The binder, a nanobody, covers a mostly helical face of its target, the photosystem I assembly protein Ycf3 from Paramecium. Acidic side chains stand among aromatic and nonpolar ones here, with a few lysines nearby. Every structure and every better-or-worse call below comes from computation; no experiment has checked them.

Target: MKNSVIANALNTINQFEFELEYYDSANQINPEIADYYYVKADNLENMNRFEEALEYYDSAIQKNPEKADYFIGKGICKTKILSQYFIPIKKF

Starting binder: QVQLVESGGGLVQAEGSLRLSCLVSGDISDDSKMGWYRQAPGKQREFVARIIHHGLIIYADSVRGRFTISKDNSKKTLYLQMGSLQPEDTAVYYCRLYDLVIYWGQGTQVTVSS

Modelled complex:
């Protein structure tokens, strides 16, 4: 029965990857729609691919620098990156 | 486990309005993300609206200004208020929740007649 938990996690990652391919196609047709870059960033972040997500947050900001939501999303993603690198270390 | 039940679909005339509801049952975290998707016949399921980080909202361009997503945490219900409906909005509408894994509802049919 632990296999069902693993299968659900793999299925979730596969769905986010499929959505990325869909949004890539939509971006090629409509490259000026900032929200497509933002939703790709969110999908990558959900898959723990934080550095890739930052690139797409930056793309969203480039396309529409007036939307504060993109900067907030980027900031949250950066804190998740830092949390991966700053695991507490016991004092000596 | 988590279950999602959509309701509120139906037949409506063009320019009409509908409100969809998605009732969430089960235990979900405060970090869960929710959204609405739709699938028209012969097409891929597509993004309609999402609520993400701290209540940030994203709409697909095709529905921006006509649809409003909202959530009532006390009722564990996600809403989609659909206005100025057009025949192109005809689809099965799905509620999606992401909380460690993706959950889908069964969908509710929306049919917009001209």
């Amino acid at each position: 029965m632990k296999n069902s938990v693993i299968a659900n996690a793999l299925n979730t990652i596969n769905q986010f990857e499929f959505e990325l391919e869909y949004y890539d196609s939509a971006n090629q047709i409509n490259p000026e729609i900032a929200d497509y870059y933002y939703v790709k960033a969110d999908n990558l972040e959900n898959m723990n691919r934080f550095e890739e997500a930052l690139e797409y947050y930056d793309s969203a900001i480039q396309k529409n620098p007036e939307k504060a939501d993109y900067f907030i999303g980027k900031g949250i993603c950066k804190t998740k990156i830092l949390s991966q690198y700053f695991i507490p270390i016991k004092k000596f | 486990q988590v279950q999602l039940v959509e309701s509120g679909g139906g037949l409506v005339q063009a320019e009409g309005s509908l409100r969809l509801s998605c009732l969430v049952s089960g235990d979900i975290s405060d970090d869960s993300k929710m959204g609405w998707y739709r699938q028209a016949p012969g097409k891929q399921r597509e993004f309609v609206a999402r609520i993400i980080h701290h209540g940030l909202i994203i709409y697909a361009d095709s529905v921006r200004g006509r649809f409003t997503i909202s959530k009532d945490n006390s009722k564990k219900t996600l809403y989609l208020q659909m206005g100025s409906l057009q025949p192109e909005d005809t689809a099965v509408y799905y509620c999606r929740l992401y909380d460690l894994v993706i959950y889908w509802g069964q969908g509710t049919q929306v049919t917009v007649s001209s």

Numbering runs sequentially along each chain, so the binder's numbers are not a standard antibody scheme.

In the starting model, the binder's Lys33 and Arg50 both form salt bridges with the target's Asp42. Arg64 pairs with target Asp35, and Arg96 with target Glu19. Between these charges, binder Ile52, Leu56, Ile58, Tyr98, Val101 and Ile102 supply most of the nonpolar and aromatic contact. Each variant below is compared with the reference, the best design so far, and replaces it only if predicted to bind better.

Variant 1: Leu56Ser

Any binding benefit from Leu56Ser? In the reference, binder Leu56 lies against the target's Asp69 and Ile72.

Prediction: None. It's a large liability, and the reference stays. The model finds no placement it trusts, so Ser56's contacts can't be read. Perhaps, in this background, a small polar side chain can't replace leucine's nonpolar contact with Ile72.

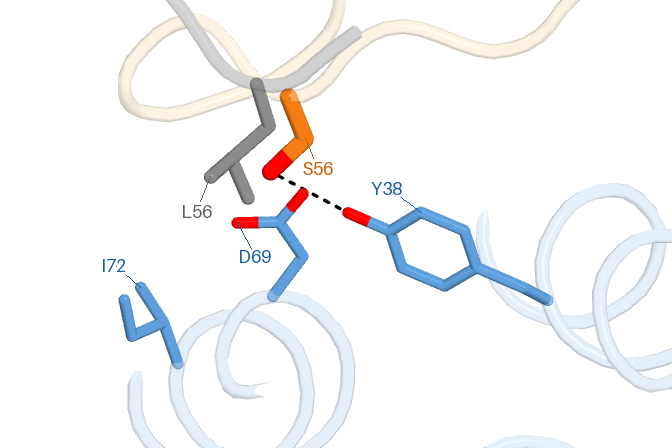
Leu56Ser near target Tyr38, Asp69 and Ile72, with the old side chain gray, the new one orange and the target blue. Here and below, any dashes link polar atoms that lie close in one sampled model; only those that persist from model to model count as bonds in the text.

Variant 2: Ile102Val

I'm planning to introduce Ile102Val. What happens to binding? Binder Ile102 sits against target Thr12, Gln15 and Phe16, and its backbone hydrogen-bonds to Thr12.

Prediction: Binding decreases sharply, so the reference stays. No reliable placement emerges for Val102. Valine is slightly smaller than isoleucine, so it probably fills this nonpolar spot less well.

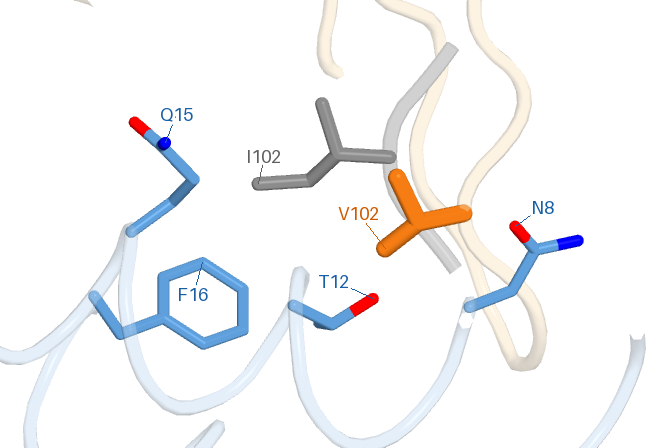
Ile102Val beside target Asn8, Thr12, Gln15 and Phe16.

Variant 3: Arg50Tyr, Ile52Leu, Tyr59Phe and Tyr98Asp

Any binding penalty from these four swaps together? Binder Arg50 bridges to target Asp42, hydrogen-bonds to Asn43 and touches Val39. Ile52 rests on Tyr38 and Asp42, while Tyr59 only grazes Asp35. Tyr98 contacts Thr12, Phe16 and Asn46, and its side chain hydrogen-bonds to Asn46's backbone.

Prediction: Yes, a heavy penalty; the reference stays. The binder's position is too uncertain to assign new contacts. Losing arginine's positive charge opposite Asp42 and the aromatic ring at 98 may both contribute, but the swaps can't be separated.

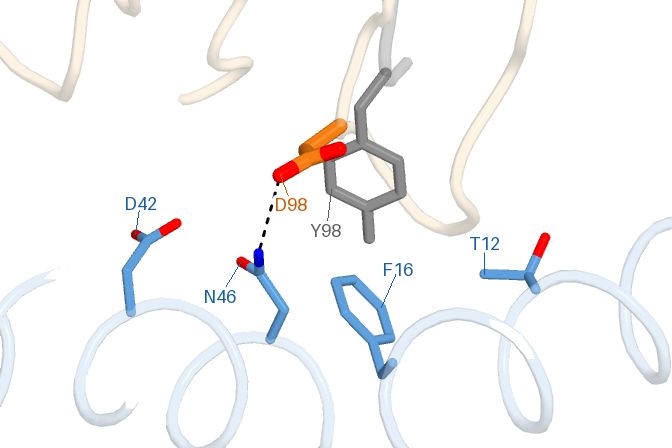
Tyr98Asp, one of the four swaps, near target Thr12, Phe16, Asp42 and Asn46.

Variant 4: Met34Leu, His54Phe, Leu100Met and Val101Ile

How would these four swaps change the binder's engagement with the target? Binder Met34 has no steady target contact. His54 and Leu100 make only slight contact, with Ile76 and Thr12 respectively, and Val101 lies against Asn8.

Prediction: They strengthen engagement by a wide margin, and all four carry forward in the new reference. Phe54 now rests firmly on Ile76, and binder Phe47 gains contact with Val39. Ile101 keeps Asn8, and positions 34 and 100 look unchanged. Phe54's larger nonpolar contact is a plausible contributor, but no single swap is isolated.

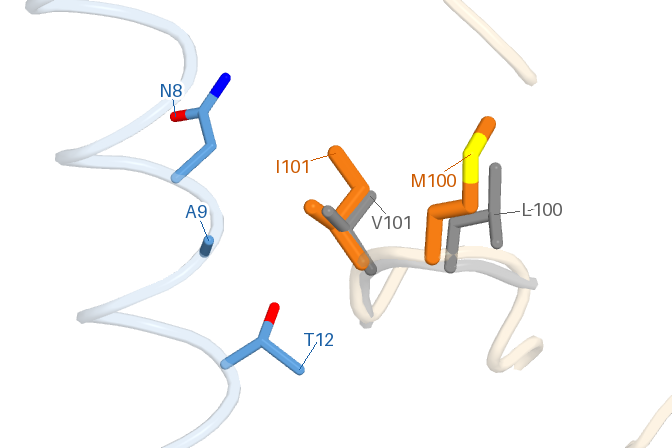
Val101Ile and Leu100Met, two of the four swaps, near target Asn8, Ala9 and Thr12.

Variant 5: Ile58Tyr

Any binding benefit from Ile58Tyr? Binder Ile58 nestles against target Tyr38 and Val39.

Prediction: None. It's a serious liability, and the reference stays. Tyr58 has no dependable modelled position. Tyrosine is much bulkier than isoleucine, and the space may not accommodate it.

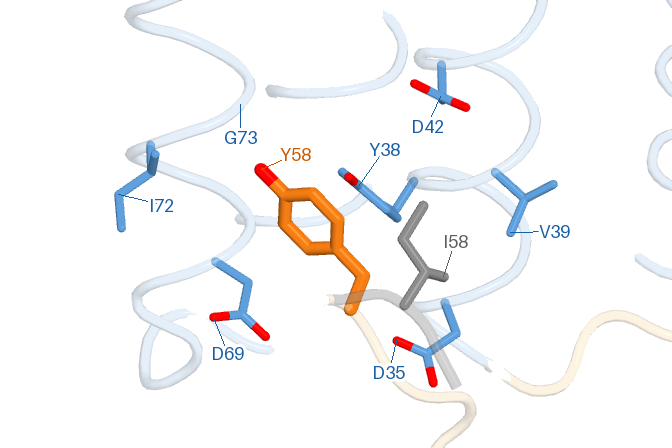
Ile58Tyr with target Asp35, Tyr38, Val39, Asp42, Asp69, Ile72 and Gly73.

Variant 6: Leu56Gln

I'm planning to introduce Leu56Gln. What happens to binding? Binder Leu56 still contacts target Asp69 and Ile72.

Prediction: Binding decreases strongly, and the reference is kept. The model can't place the variant with confidence. Glutamine is similar in length to leucine but polar, so weaker nonpolar contact with Ile72 is one possible cause.

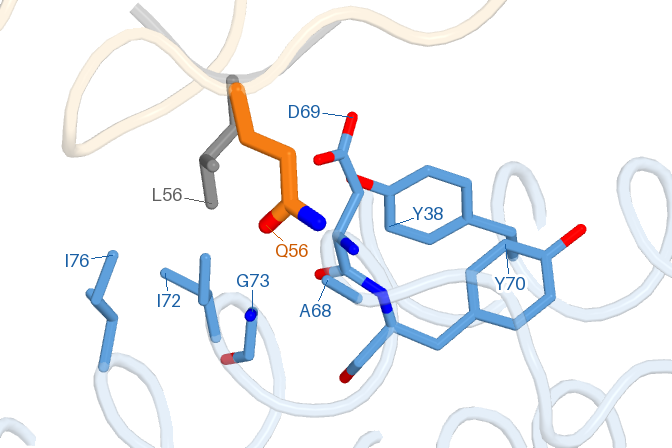
Leu56Gln, laid onto the reference's pose, near target Asp69, Tyr70, Ile72 and Ile76.

Variant 7: Ile58Leu

Any binding penalty from Ile58Leu? Binder Ile58 touches target Tyr38 and Val39, and leucine is equally nonpolar and the same size.

Prediction: Yes, a large one; the reference stays. Leu58 keeps both contacts and adds Asp35, while binder Arg50 loses its contact with Val39. These changes don't account for so big a drop. Leucine branches differently, so side-chain shape may matter here.

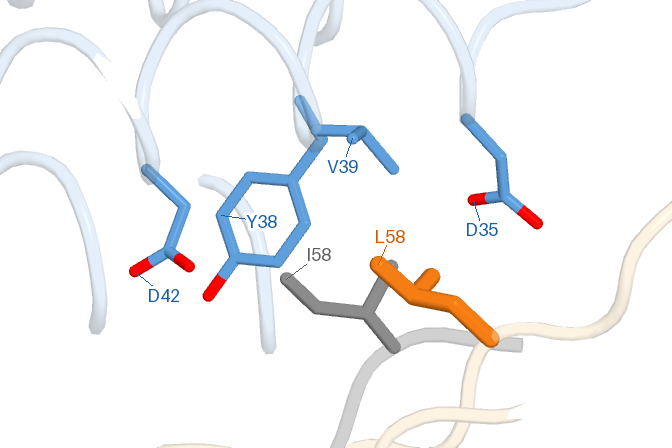
Ile58Leu near target Asp35, Tyr38, Val39 and Asp42.

Variant 8: Ile58Arg

How would Ile58Arg change the binder's engagement with the target? The swap puts a long, positively charged side chain where binder Ile58 meets target Tyr38 and Val39.

Prediction: It weakens engagement greatly, leaving the reference in place. Arg58's contacts can't be assigned reliably. A charged, larger side chain is likely a poor substitute for isoleucine beside Val39.

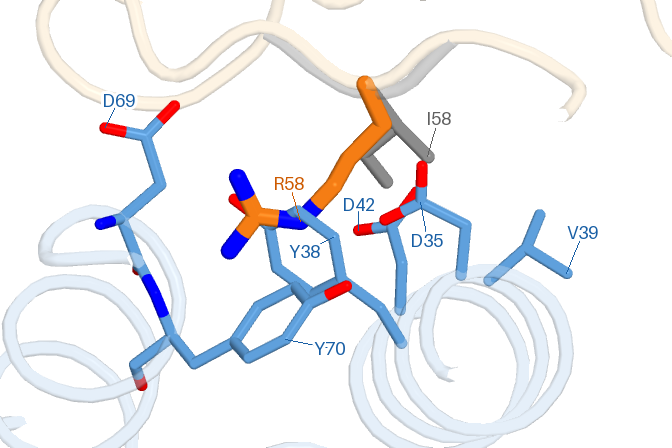
Ile58Arg, laid onto the reference's pose, with target Asp35, Tyr38, Val39, Asp42, Asp69 and Tyr70.

Variant 9: Tyr98Phe

Any binding benefit from Tyr98Phe? Binder Tyr98 lies against target Thr12, Phe16 and Asn46, and its side chain hydrogen-bonds to Asn46's backbone. Phenylalanine keeps the ring but drops the hydroxyl.

Prediction: None. It's a marked liability, and the reference holds. The variant has no trustworthy pose. Since only the hydroxyl is removed, the lost hydrogen bond is the likeliest reason.

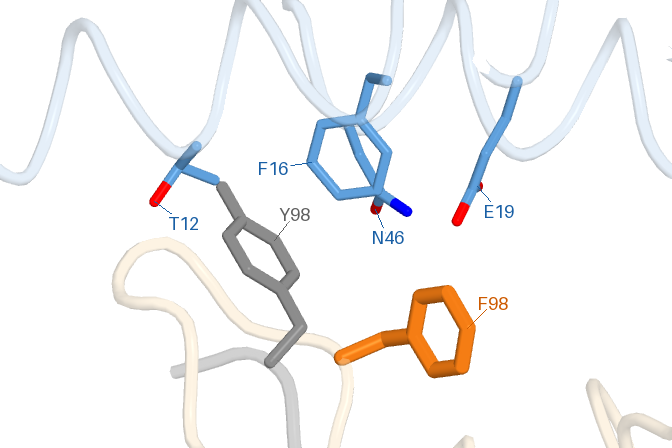
Tyr98Phe beside target Thr12, Phe16, Glu19 and Asn46.

Variant 10: Lys33Thr

I'm planning to introduce Lys33Thr. What happens to binding? Binder Lys33 bridges to target Asp42 and both hydrogen-bonds to and touches Asn46, though it also sits near the like-charged Lys80.

Prediction: Binding decreases, clearly but less drastically than in the variants above that lose ground. The reference stays. Thr33 only brushes Asp42 and Asn46, while binder Tyr37 gains contact with Glu19. Threonine is short and uncharged, so the lost salt bridge probably outweighs relief from Lys80.

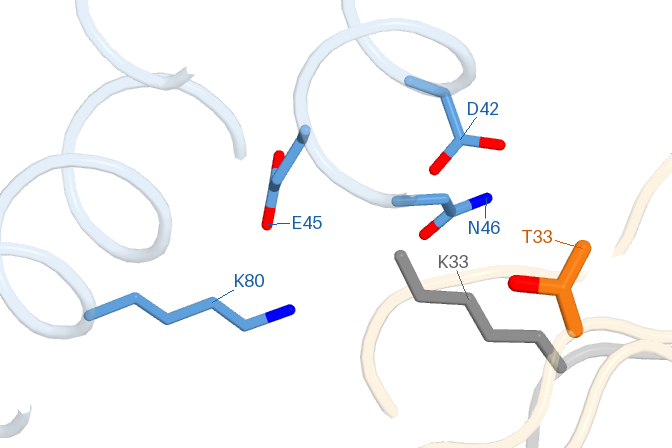
Lys33Thr near target Asp42, Glu45, Asn46 and Lys80.

Variant 11: Lys33Glu, Leu34Met, Ile101Val and Ile102Val

Any binding penalty from this set? Binder Lys33 holds Asp42 and Asn46, and Leu34 has no steady contact. Ile101 meets Asn8; Ile102 covers Thr12, Gln15 and Phe16, with its backbone bonded to Thr12.

Prediction: Yes, a clear penalty, though not among the largest. The reference stays. The binder shifts: His53 trades contacts with Glu45 and Ile76 for a hydrogen bond to Tyr38, and Phe47 trades Val39 for Tyr22. Tyr37 gains Glu19. Val101 touches the target only lightly, and Val102 loses Phe16 but keeps the backbone bond. Glu33 now faces Asp42, and this like-charge repulsion is a probable contributor, not an isolated cause.

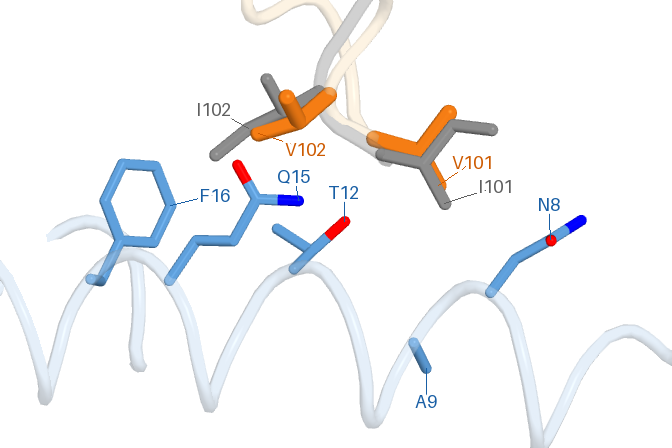
Ile102Val and Ile101Val, two of the four swaps, near target Asn8, Ala9, Thr12, Gln15 and Phe16.

Variant 12: Ile52Leu

How would Ile52Leu change the binder's engagement with the target? Binder Ile52 rests on target Asp42.

Prediction: It weakens engagement severely, so the reference remains. Leu52 leans on Tyr38 instead, and binder Arg50 loses Val39. Both side chains are nonpolar and equal in size, so their different shapes may matter; the contacts alone don't explain the size of the drop.

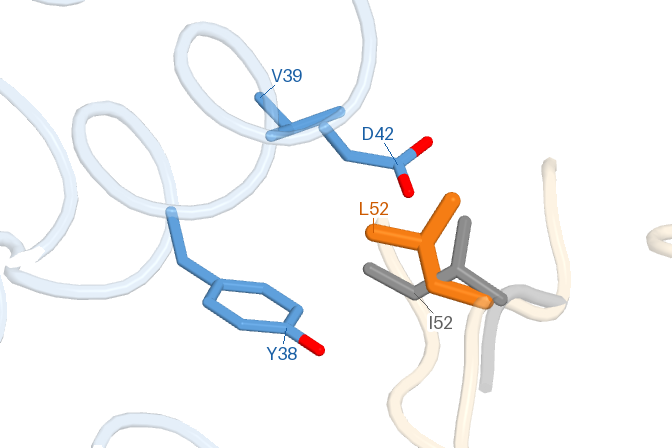
Ile52Leu near target Tyr38, Val39 and Asp42, with the old binder laid onto the variant's pose.

Variant 13: Leu56Ser, in the current reference

Any binding benefit from Leu56Ser now that the four swaps of variant 4 are present? Binder Leu56 again contacts target Asp69 and Ile72.

Prediction: Yes, a clear benefit, and Ser56 joins the reference. It hydrogen-bonds to Tyr38 and Asp69 and touches both. Binder Tyr37 gains Glu19, and His53 gains Tyr57 and Gly73. Phe47 loses Val39, while Arg64 moves away from like-charged Lys67. Serine's polarity suits Asp69 and the tyrosine's hydroxyl, a likely reason. The background evidently matters, but which earlier swap makes the difference is unknown.

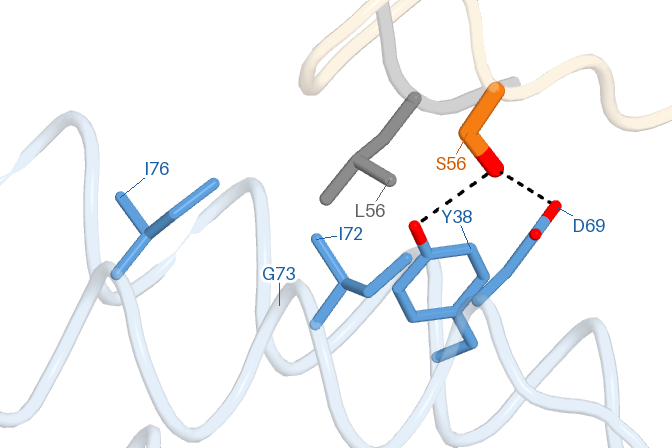
Leu56Ser near target Tyr38, Asp69, Ile72, Gly73 and Ile76.

Variant 14: Arg50Thr

I'm planning to introduce Arg50Thr. What happens to binding? In the new reference, binder Arg50 bridges to target Glu19 and Asp42, hydrogen-bonds to Tyr23 and Asn43, and touches Val39.

Prediction: Binding decreases dramatically, and the reference stays. Thr50 makes no steady target contact. Nearby, Phe47 loses Tyr36, His53 loses its bond to Glu45, and Asp61 loses Ile33. Threonine is too short and has no charge to pair with the two acids, which probably explains much of the loss.

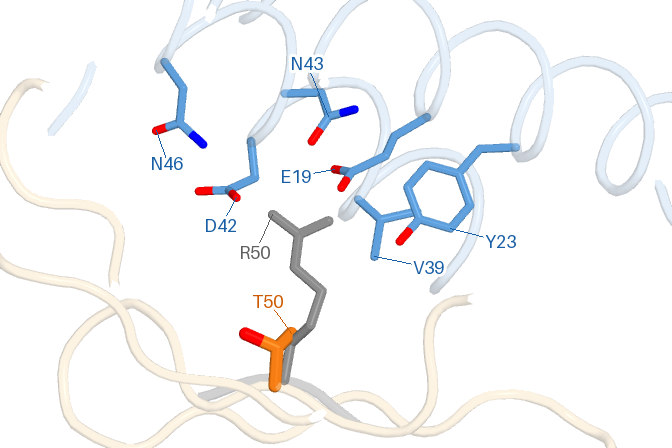
Arg50Thr with target Glu19, Tyr23, Val39, Asp42, Asn43 and Asn46.

Variant 15: Ile57Ala

Any binding penalty from Ile57Ala? Binder Ile57 only skims target Lys67 and Asp69.

Prediction: Yes, a steep one; the reference holds. Ala57 still grazes Lys67. The visible losses are in its neighbors: Ile52 leaves Asp42, and His53 loses hydrogen bonds to Glu45 and Tyr57. The smaller side chain may support those neighbors less well, but direct contacts at 57 don't explain the result.

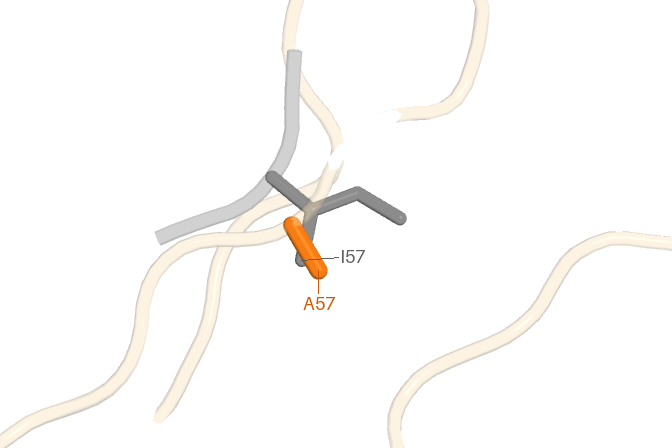
Ile57Ala, with no target residue close enough to be drawn.

Variant 16: Asp31Ser, Lys33His, Ser56Leu and Ile101Val

How would these four swaps change the binder's engagement with the target? Binder Asp31 has no steady contact. Lys33 bridges to Asp42 and Glu45 and hydrogen-bonds to Asn46. Ser56 bonds to Tyr38 and Asp69, and Ile101 touches Asn8.

Prediction: They weaken engagement profoundly, and the reference stays. No new contact can be read with confidence. Leucine can't form serine's side-chain hydrogen bonds, and histidine is a less dependable positive charge than lysine. Either could contribute; neither is isolated.

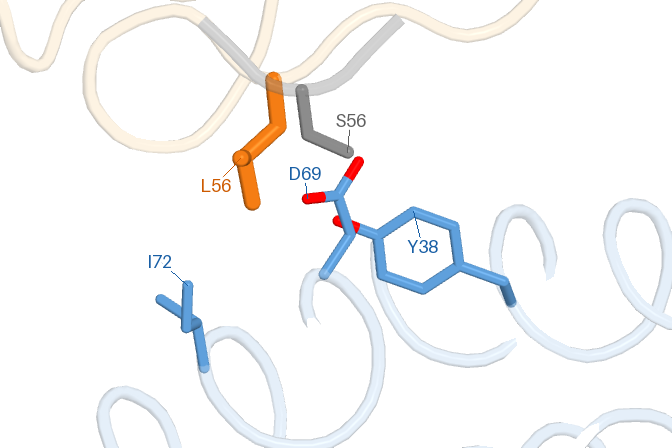
Ser56Leu, one of the four swaps, near target Tyr38, Asp69 and Ile72.

Variant 17: Arg50Ser, Ile58Ala, Met100Leu and Ile101Ser

Any binding benefit from this group? Binder Arg50 holds Glu19, Asp42, Tyr23 and Asn43, and Ile58 contacts Asp35, Tyr38 and Val39. Met100 barely meets Thr12, and Ile101 lies on Asn8.

Prediction: None. It's a major liability, and the reference stays. The modelled pose is too unsure to interpret. The group removes arginine's charge and much nonpolar bulk at 58 and 101, a likely but unseparated set of causes.

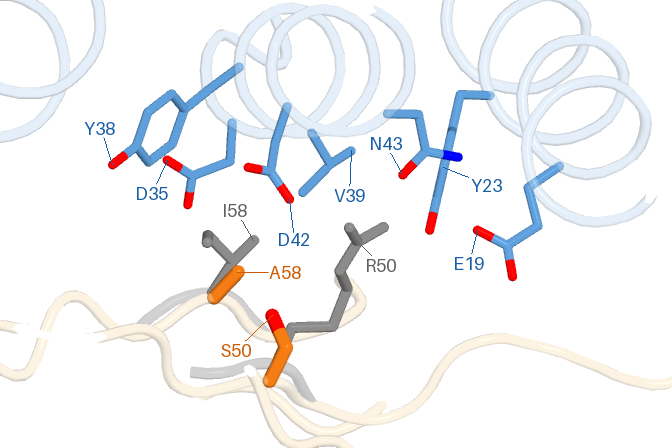
Arg50Ser and Ile58Ala, two of the four swaps, laid onto the reference's pose near target Glu19, Asp35, Val39 and Asp42.

Variant 18: Ile52Gly

I'm planning to introduce Ile52Gly. What happens to binding? Binder Ile52 sits against target Tyr38 and Asp42.

Prediction: Binding decreases heavily, and the reference stays. The variant settles into no convincing pose. Glycine has no side chain to fill the space, and its added backbone flexibility may also hurt.

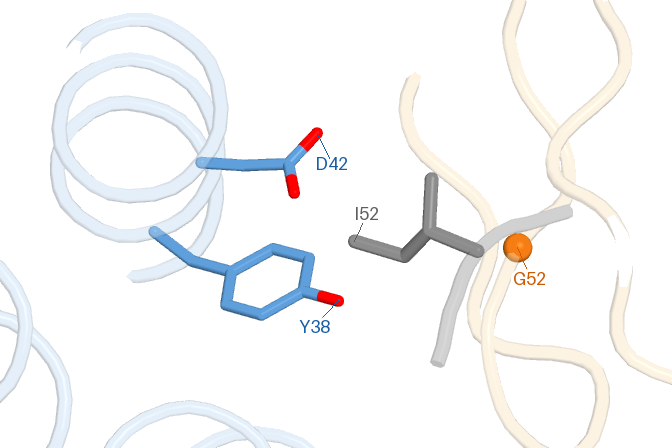
Ile52Gly near target Tyr38 and Asp42.

What this target wants from a binder

The best design overall is the reference set by variant 13: the starting binder plus Met34Leu, His54Phe, Leu56Ser, Leu100Met and Val101Ile. It is predicted to bind far better than the start.

Final binder: QVQLVESGGGLVQAEGSLRLSCLVSGDISDDSKLGWYRQAPGKQREFVARIIHFGSIIYADSVRGRFTISKDNSKKTLYLQMGSLQPEDTAVYYCRLYDMIIYWGQGTQVTVSS

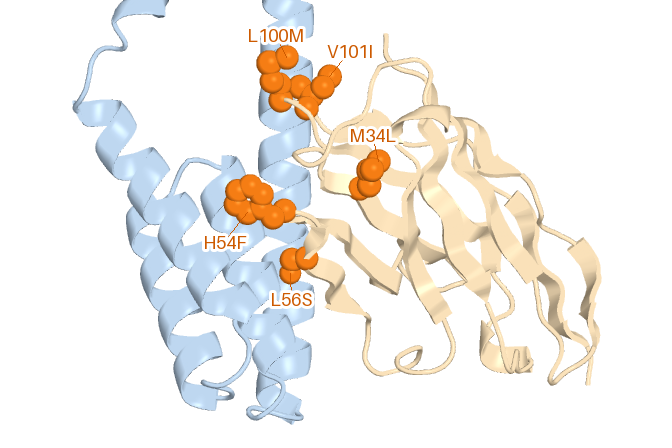
The whole final complex, with the target pale blue, the binder pale orange, and the side chains that differ from the start as orange spheres.

The predictions favor positive charge facing the target's acids. Arg50 is the clearest case: threonine alone costs heavily, and both groups that replace this arginine also fail to improve. Lys33 matters too, though its loss to threonine costs less. Avoid a negative charge there, since it would face Asp42.

They also favor keeping isoleucine at binder positions 52 and 58, beside Tyr38, Val39 and Asp42. Even leucine is predicted to cost a great deal at either. Ile102 looks similarly sensitive to trimming, and Ile57 matters despite scant direct contact. At 98, keep tyrosine: its ring meets Thr12 and Phe16, and its hydroxyl appears to matter as well.

Position 56 depends on its surroundings. Serine is predicted to hurt in the starting binder but help once the four swaps of variant 4 are in place, where it bonds to Tyr38 and Asp69. Glutamine does poorly in that same background, so polarity alone isn't enough. An aromatic side chain at 54, against Ile72 and Ile76, is a promising feature, but it arrives with three other swaps and its own share remains untested.